The binder covers a largely helical face of the toxin RelE from Bifidobacterium. This surface is rich in arginines, with small alanines and several aromatic side chains lying among the positive charges.

Target sequence: MLEFEVCASADGSSPFREWMDGLDRRERAKVYATIRNVERYGIGTALRNEWVKKLDADIWEVRAQFGGNAQRAPFFFVCGNTCVIAHGFSKKTPKTPRRELRRAHRIMARYKEERDAYGTI

Starting minibinder, 83 residues: MKAKGAKLYISENKVYMKFINENGEEKIEALDFLTFEVKESSEEELEEFLENEDQVVEEFDPASDEELDDIMFDYVEEYLKKR

Modelled complex:
């Protein structure tokens, strides 16, 4: 139903994948399971199960909890059913830090600028 | 003591693990991908699951109960990456 892509930097690296590599294996598995659940069951079910949350007009986040730590992956929608994961972070407080939201917006802006440069909007 | 002869039965929704724990007891456990909680299960539940096919089967010999769990989560992560 939905399809998640992961945003890459110019050198081919991915902030999301680098962050994932630093997680415990159980935390990583839970993040992947949550993303798959959102893809399979769609945004409505994902909202009801609190697998995602809308942070503002453009930015959403995947919400995966395992043990005492909360894992978050900000993402945005593009054309069709495609979602692009900007990055990931581990949440120590109930609120998403302002810097993580700003980072997601910068990544989204870069993504859209590169897309405009190569094709018709 | 080592767990011996562990088997994983992995589907799109959950995994069953059949193994012998460090105490020598035969155990069946299941991890549901929606809840992500490991729960004790039974031979009857495993047999019902196997009849609703499309699982991947993995076998391994873990050195400990902790390694058993680590290997199980590694297989689960790999399965979920592929979808």
């Amino acid at each position: 139903m939905l399809e998640f892509e992961v945003c890459a930097s110019a050198d081919g690296s991915s902030p999301f994948r680098e962050w994932m590599d630093g997680l415990d294996r159980r935390e990583r598995a839970k993040v992947y399971a949550t993303i798959r659940n959102v893809e399979r069951y769609g945004i409505g079910t994902a909202l009801r199960n609190e697998w995602v949350k809308k942070l503002d007009a453009d930015i959403w986040e995947v919400r995966a909890q395992f043990g005492g730590n909360a894992q978050r992956a900000p993402f945005f929608f593009v054309c069709g059913n495609t979602c692009v994961i900007a990055h990931g972070f581990s949440k120590k407080t109930p609120k998403t830090p302002r810097r993580e939201l700003r980072r997601a917006h910068r990544i989204m802006a870069r993504y859209k600028e590169e897309r405009d440069a190569y094709g018709t909007i | 003591m080592k767990a011996k002869g562990a088997k994983l039965y992995i589907s799109e929704n959950k995994v069953y693990m059949k193994f012998i724990n460090e105490n020598g007891e035969e155990k069946i456990e299941a991890l549901d991908f929606l809840t992500f909680e490991v729960k004790e299960s039974s031979e009857e539940e495993l047999e019902e699951f196997l009849e609703n096919e499309d699982q991947v089967v993995e076998e391994f010999d873990p050195a400990s109960d902790e390694e058993l769990d680590d290997i199980m989560f590694d297989y689960v992560e790999e399965y979920l990456k592929k979808r």

The binder's second helix runs along this face, placing D70, F73, D74, E77, L80 and K81 against the target stretch from R25 to R36. Beside it, binder F36 reaches the target from the fourth strand. Binder loops supply the rest: E12 and N13 meet target R40, F33 makes a backbone hydrogen bond with target N37, L34 rests on target Y41 and W51, and R83 pairs with target E39. All structures and changes in binding described here are computed predictions, not laboratory measurements. Each candidate edits the binder that leads at that point, called the incumbent.

The first candidate carries F36Y, at the strand position where phenylalanine lies against target A29, K30, A33 and F66. Predicted affinity decreases sharply, and the starting design remains the incumbent. The variant cannot be placed on the target with confidence. Tyrosine adds only a hydroxyl, which suggests that this snug, mostly nonpolar site lacks either the room or a hydrogen-bonding partner for it.

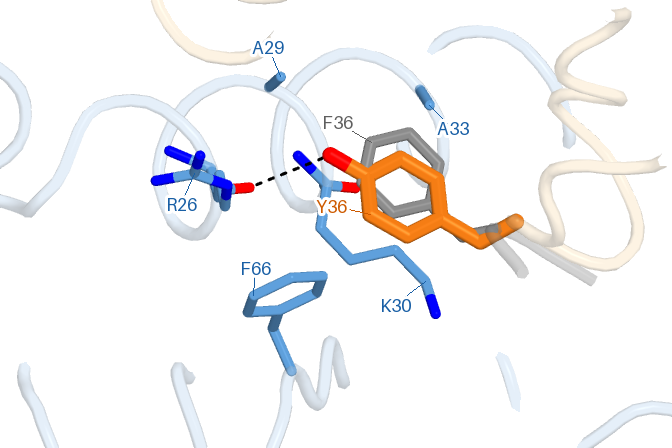
F36Y is shown with the old side chain in gray, the new one in orange, and target R26, A29, K30, A33 and F66 in blue. In every panel, a dashed line is a polar contact in that particular model; the text follows the consensus of the predictions, so the two can differ.

E12P replaces a loop glutamate that leans on target R40 and forms a salt bridge with it. The edit is predicted to be advantageous and is carried forward. Proline only grazes R40, so the contacts do not explain the gain. One possibility is that its ring stiffens the loop in a useful shape, which outweighs the lost charge pair.

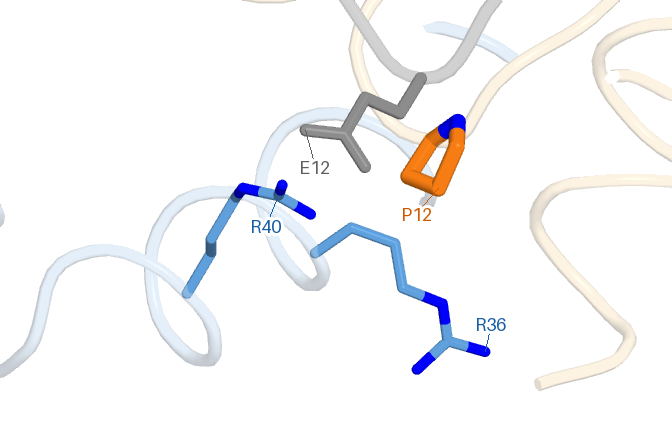
E12P is shown beside target R36 and R40.

In the second helix, E77P changes a glutamate that contacts target R28, A29 and Y32 and pairs with the charge of R28. This candidate scores far below the incumbent and is dropped. No reliable bound arrangement emerges. Besides removing the salt bridge, proline lacks the amide hydrogen that a helix needs, so it probably distorts the segment bearing much of the interface.

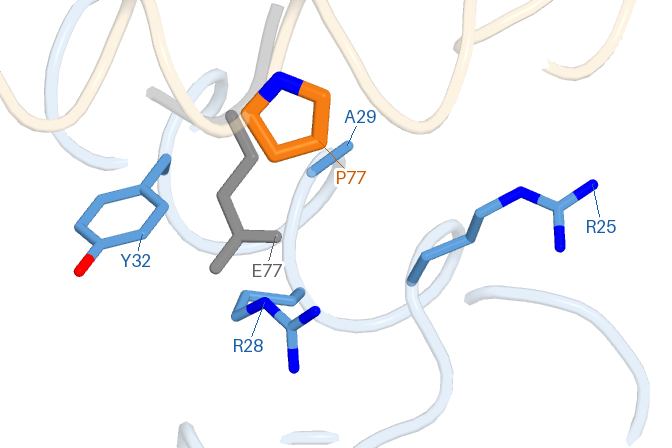
E77P appears with target R25, R28, A29 and Y32.

F36V puts a smaller, branched side chain in place of the ring that meets target A29, K30, A33 and F66. The predicted effect is strongly negative, and phenylalanine stays. The binder's position on the target becomes uncertain. Valine is nonpolar but likely too short to span the patch, so hydrophobic character alone seems insufficient here.

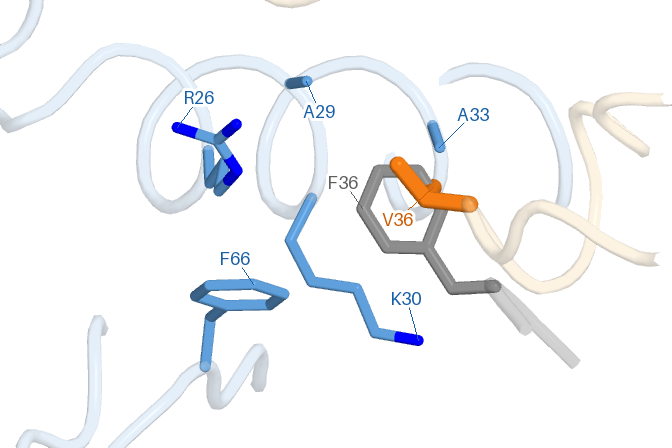
F36V is drawn among target A29, K30, A33 and F66.

The next edit, D74G, removes a helix aspartate that sits against target R25 in a salt bridge. Predicted affinity decreases, and the edit is not kept. Glycine hardly reaches R25. Binder F73 gains contact with that arginine and binder P12 gains a backbone hydrogen bond with target R36, but binder L80 loses its contact with target Y32 and its backbone hydrogen bond with R36. The missing charge pair may let the helix settle differently.

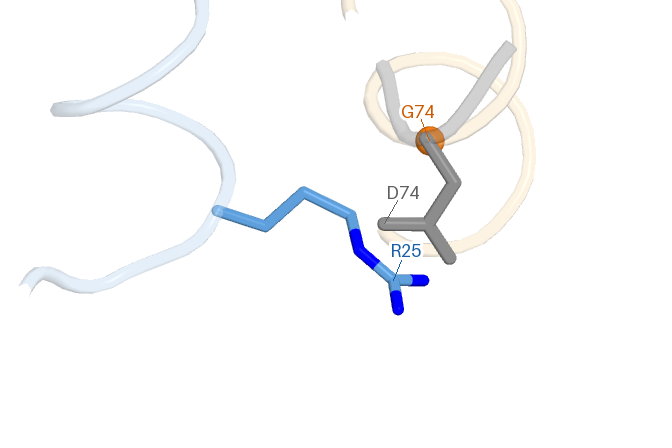
D74G is shown next to target R25.

With F36D, a short acidic side chain replaces the phenylalanine lying on target A29, K30, A33 and F66. It is predicted to be severely damaging, leaving the incumbent unchanged. The modelled complex is too uncertain to read contacts from. Although the target is positively charged nearby, aspartate probably leaves this nonpolar patch uncovered and is costly to draw out of water.

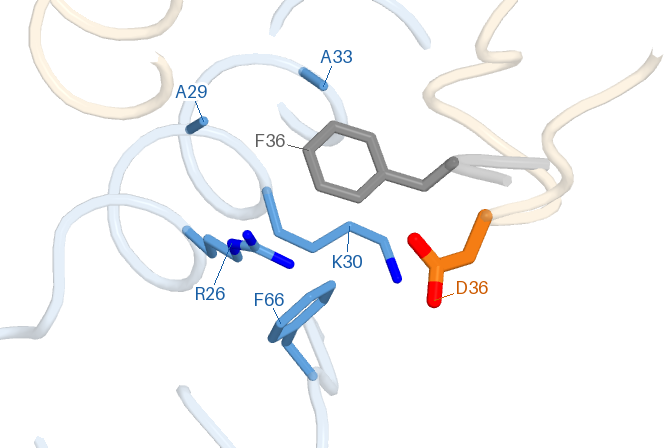
F36D, laid onto the earlier design's pose, is shown with target A29, K30, A33 and F66.

L34R alters the loop leucine that touches target Y41 and W51. The edit is predicted to be tolerated, with no clear change, so the incumbent stands. Arginine keeps the contact with Y41 but not with W51, and binder R83 loses its salt bridge to target E39. The long arginine stem may partly stand in for leucine, and neither lost contact appears essential.

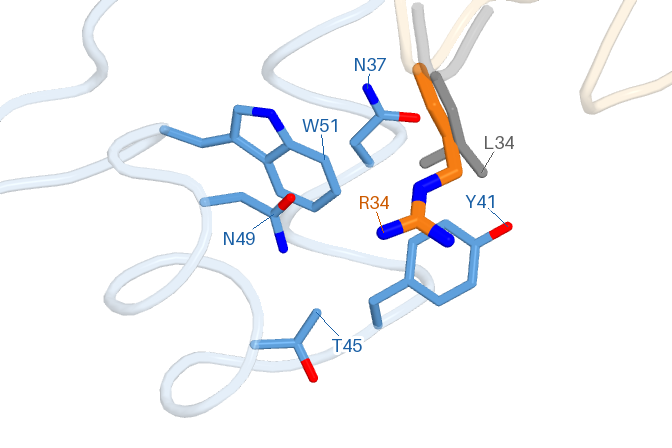
L34R appears with target N37, Y41, T45, N49 and W51.

F73Y + K81R changes two helix positions together. Binder F73 rests on target R26, while binder K81 lies against target Y32 and makes a backbone hydrogen bond with target R36. Predicted affinity increases, and both edits enter the incumbent. Y73 now touches target R25 as well as R26, and R81 retains the lysine's contacts. Tyrosine may offer the arginines a broader surface, and the flat guanidinium of R81 may suit the Y32 ring, but neither edit can be credited separately.

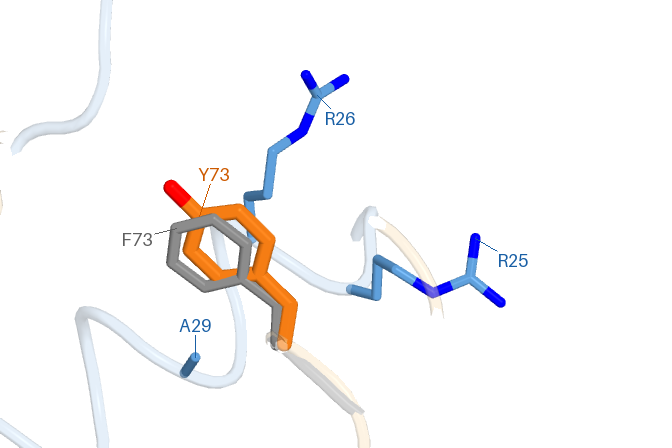
F73Y is shown with target R25, R26 and A29.

R81F then exchanges that arginine, with its contact to target Y32 and backbone hydrogen bond to target R36, for an aromatic ring. The candidate scores far below the incumbent, so R81 is retained. No dependable placement of the binder is found. A neighboring tyrosine does not guarantee favorable ring stacking, and this position near the helix end may need a flexible side chain with a charged tip.

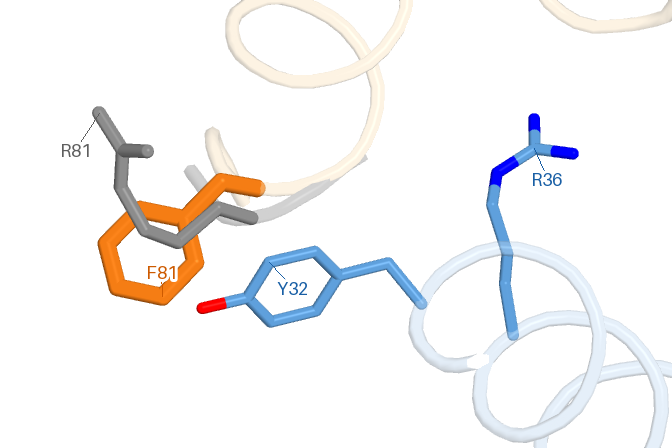
R81F is drawn beside target Y32 and R36.

L34I swaps the loop leucine on target Y41 and W51 for its isomer. The predicted effect is positive, and this candidate becomes the incumbent. Isoleucine touches the same two aromatic residues, so no new partner accounts for the gain. Branching closer to the backbone may improve the fit against the rings or steady the loop.

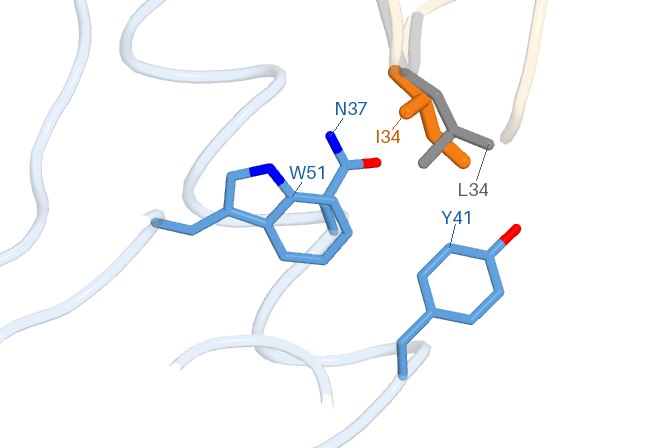
L34I is shown with target N37, Y41 and W51.

D69E lengthens a helix aspartate that only brushes target R26. Predicted affinity is essentially unchanged, and the edit is not adopted. Glutamate makes no consistent contact with the target. The position seems peripheral, and an edit that preserves its charge has little to disturb.

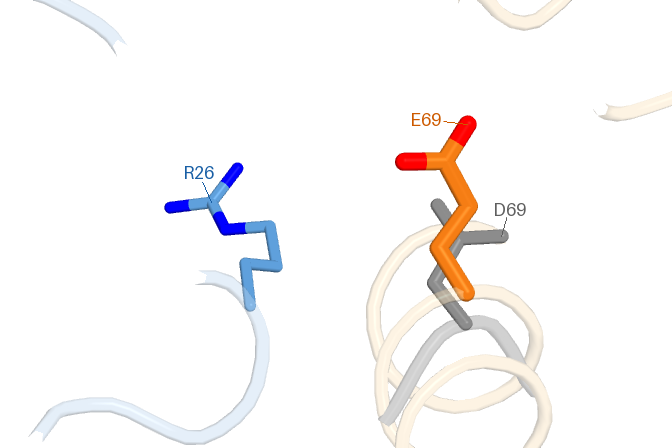
D69E appears near target R26.

D74S places a small, neutral, polar residue where aspartate contacts target R25 and pairs with its charge. Predicted affinity decreases steeply, so aspartate stays. Serine still touches R25, but the salt bridge is gone, as is the backbone hydrogen bond between binder D70 and R25. As with glycine, binder P12 gains a backbone hydrogen bond with target R36, while binder L80 loses its own and its contact with target Y32. The shared pattern suggests that the charge at position 74 helps seat the whole helix.

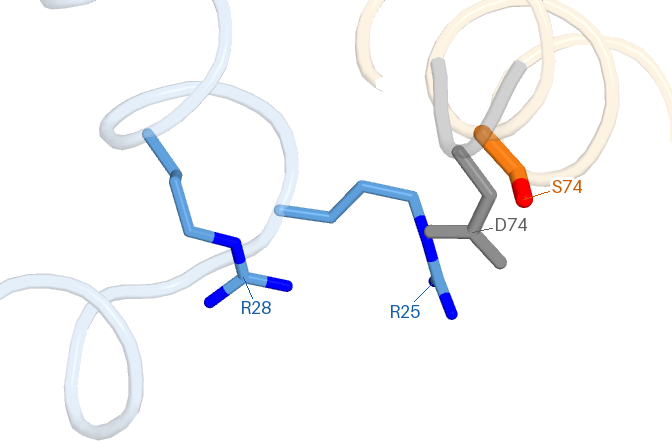
D74S is shown with target R25 and R28.

One helical turn earlier, D70Y replaces an aspartate that forms salt bridges with target R25 and R26, and also has close contact and a backbone hydrogen bond with R25. The edit is predicted to be damaging and is set aside. Tyrosine still lies against R25 but keeps none of those polar interactions. Its bulk may prevent the close approach that the hydrogen bond requires.

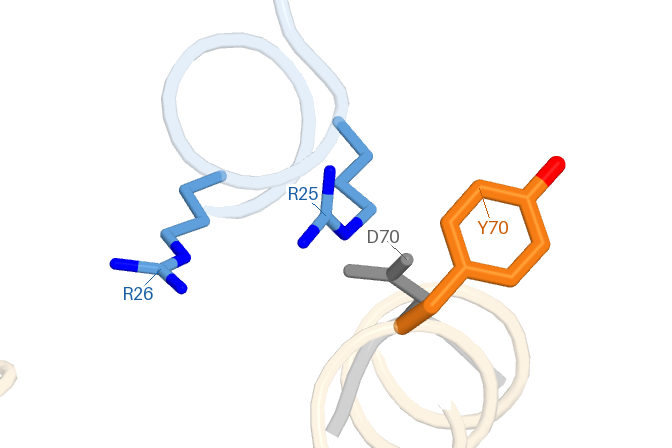
D70Y is drawn with target R25 and R26.

N13T edits the loop asparagine next to binder P12, which in the incumbent makes only glancing contact with target R40. The candidate scores above the incumbent and takes its place. Threonine settles against R40, plausibly because its compact, branched side chain presents a methyl group to the arginine's stem. The loop thus regains packing of the kind that E12 made at the start.

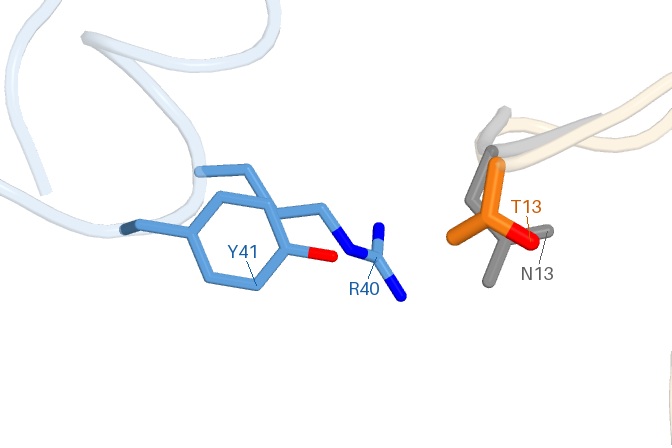
N13T appears beside target R40 and Y41.

D70Q puts a neutral amide in place of the aspartate that bridges to target R25 and R26 and shares a backbone hydrogen bond with R25. The predicted effect is neutral, and the incumbent keeps D70. Glutamine loses the salt bridges but preserves both the packing and the hydrogen bond with R25. Set beside D70Y, this suggests that the hydrogen bond, or a modest size, matters more here than negative charge.

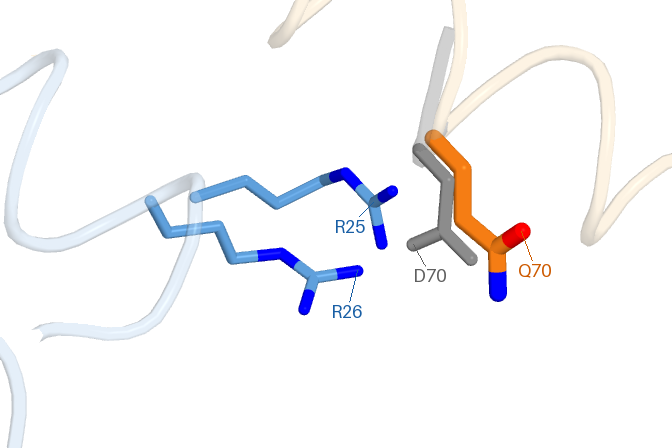
D70Q is shown with target R25 and R26.

R81L substitutes an aliphatic side chain for the arginine that lies on target Y32 and has a backbone hydrogen bond with target R36. Predicted affinity decreases, and the edit is discarded. Leucine maintains both interactions, although binder E77 loses contact with target A29. The local contacts explain little, but together with R81F the result points to a preference for a long, basic side chain over a hydrophobic one.

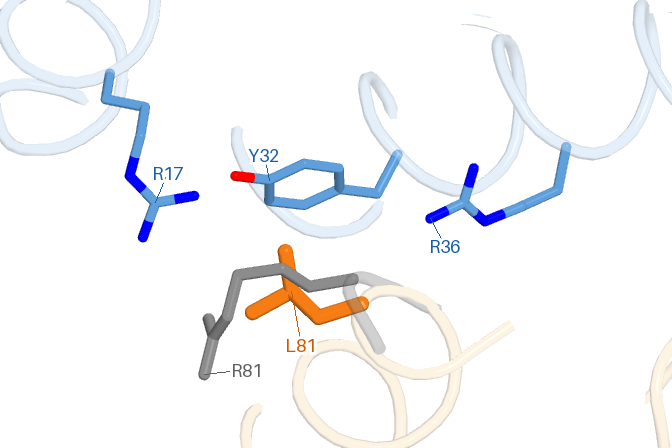
R81L is drawn with target R17, Y32 and R36.

The best design overall is the incumbent established by N13T. It carries E12P + N13T + L34I + F73Y + K81R, scores far above the starting design, and has a confidently predicted interface.

Final sequence: MKAKGAKLYISPTKVYMKFINENGEEKIEALDFITFEVKESSEEELEEFLENEDQVVEEFDPASDEELDDIMYDYVEEYLRKR

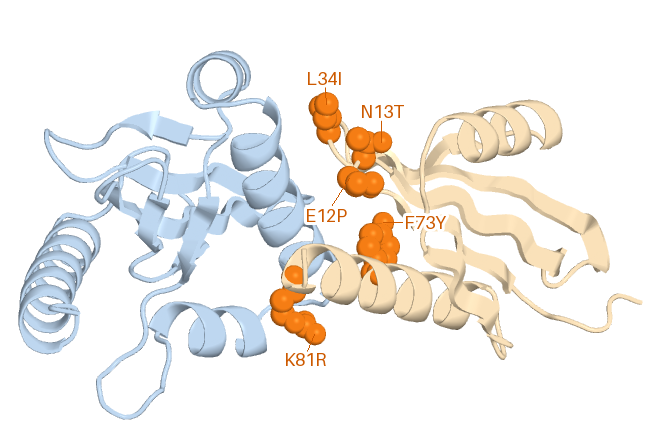
The whole final complex is shown with the target in pale blue, the binder in pale orange, and the side chains that differ from the start as orange spheres.

On this face of RelE, the predictions favor a closely fitted nonpolar anchor next to a helix that engages the target's arginines. The anchor is phenylalanine at binder position 36, covering target A29, K30, A33 and F66; tyrosine, valine and aspartate are all predicted to be very damaging there. On the helix, the favored residues are aspartate at 74, paired with target R25, and glutamate at 77, paired with target R28, though the proline edit at 77 cannot separate charge from helix shape. Position 70 accepts aspartate or glutamine, both of which keep the backbone hydrogen bond with R25. Tyrosine at 73 and arginine at 81 are favored as a pair.

In the binder's loops, the predictions prefer proline at 12, threonine at 13 against target R40, and isoleucine at 34 against target Y41 and W51. They argue against small neutral residues at 74, a bulky ring at 70, proline at 77 and hydrophobic replacements at 81. Salt bridges are best judged individually: those from binder positions 12, 70 and 83 appear dispensable, whereas both edits that remove the one at 74 lower predicted affinity.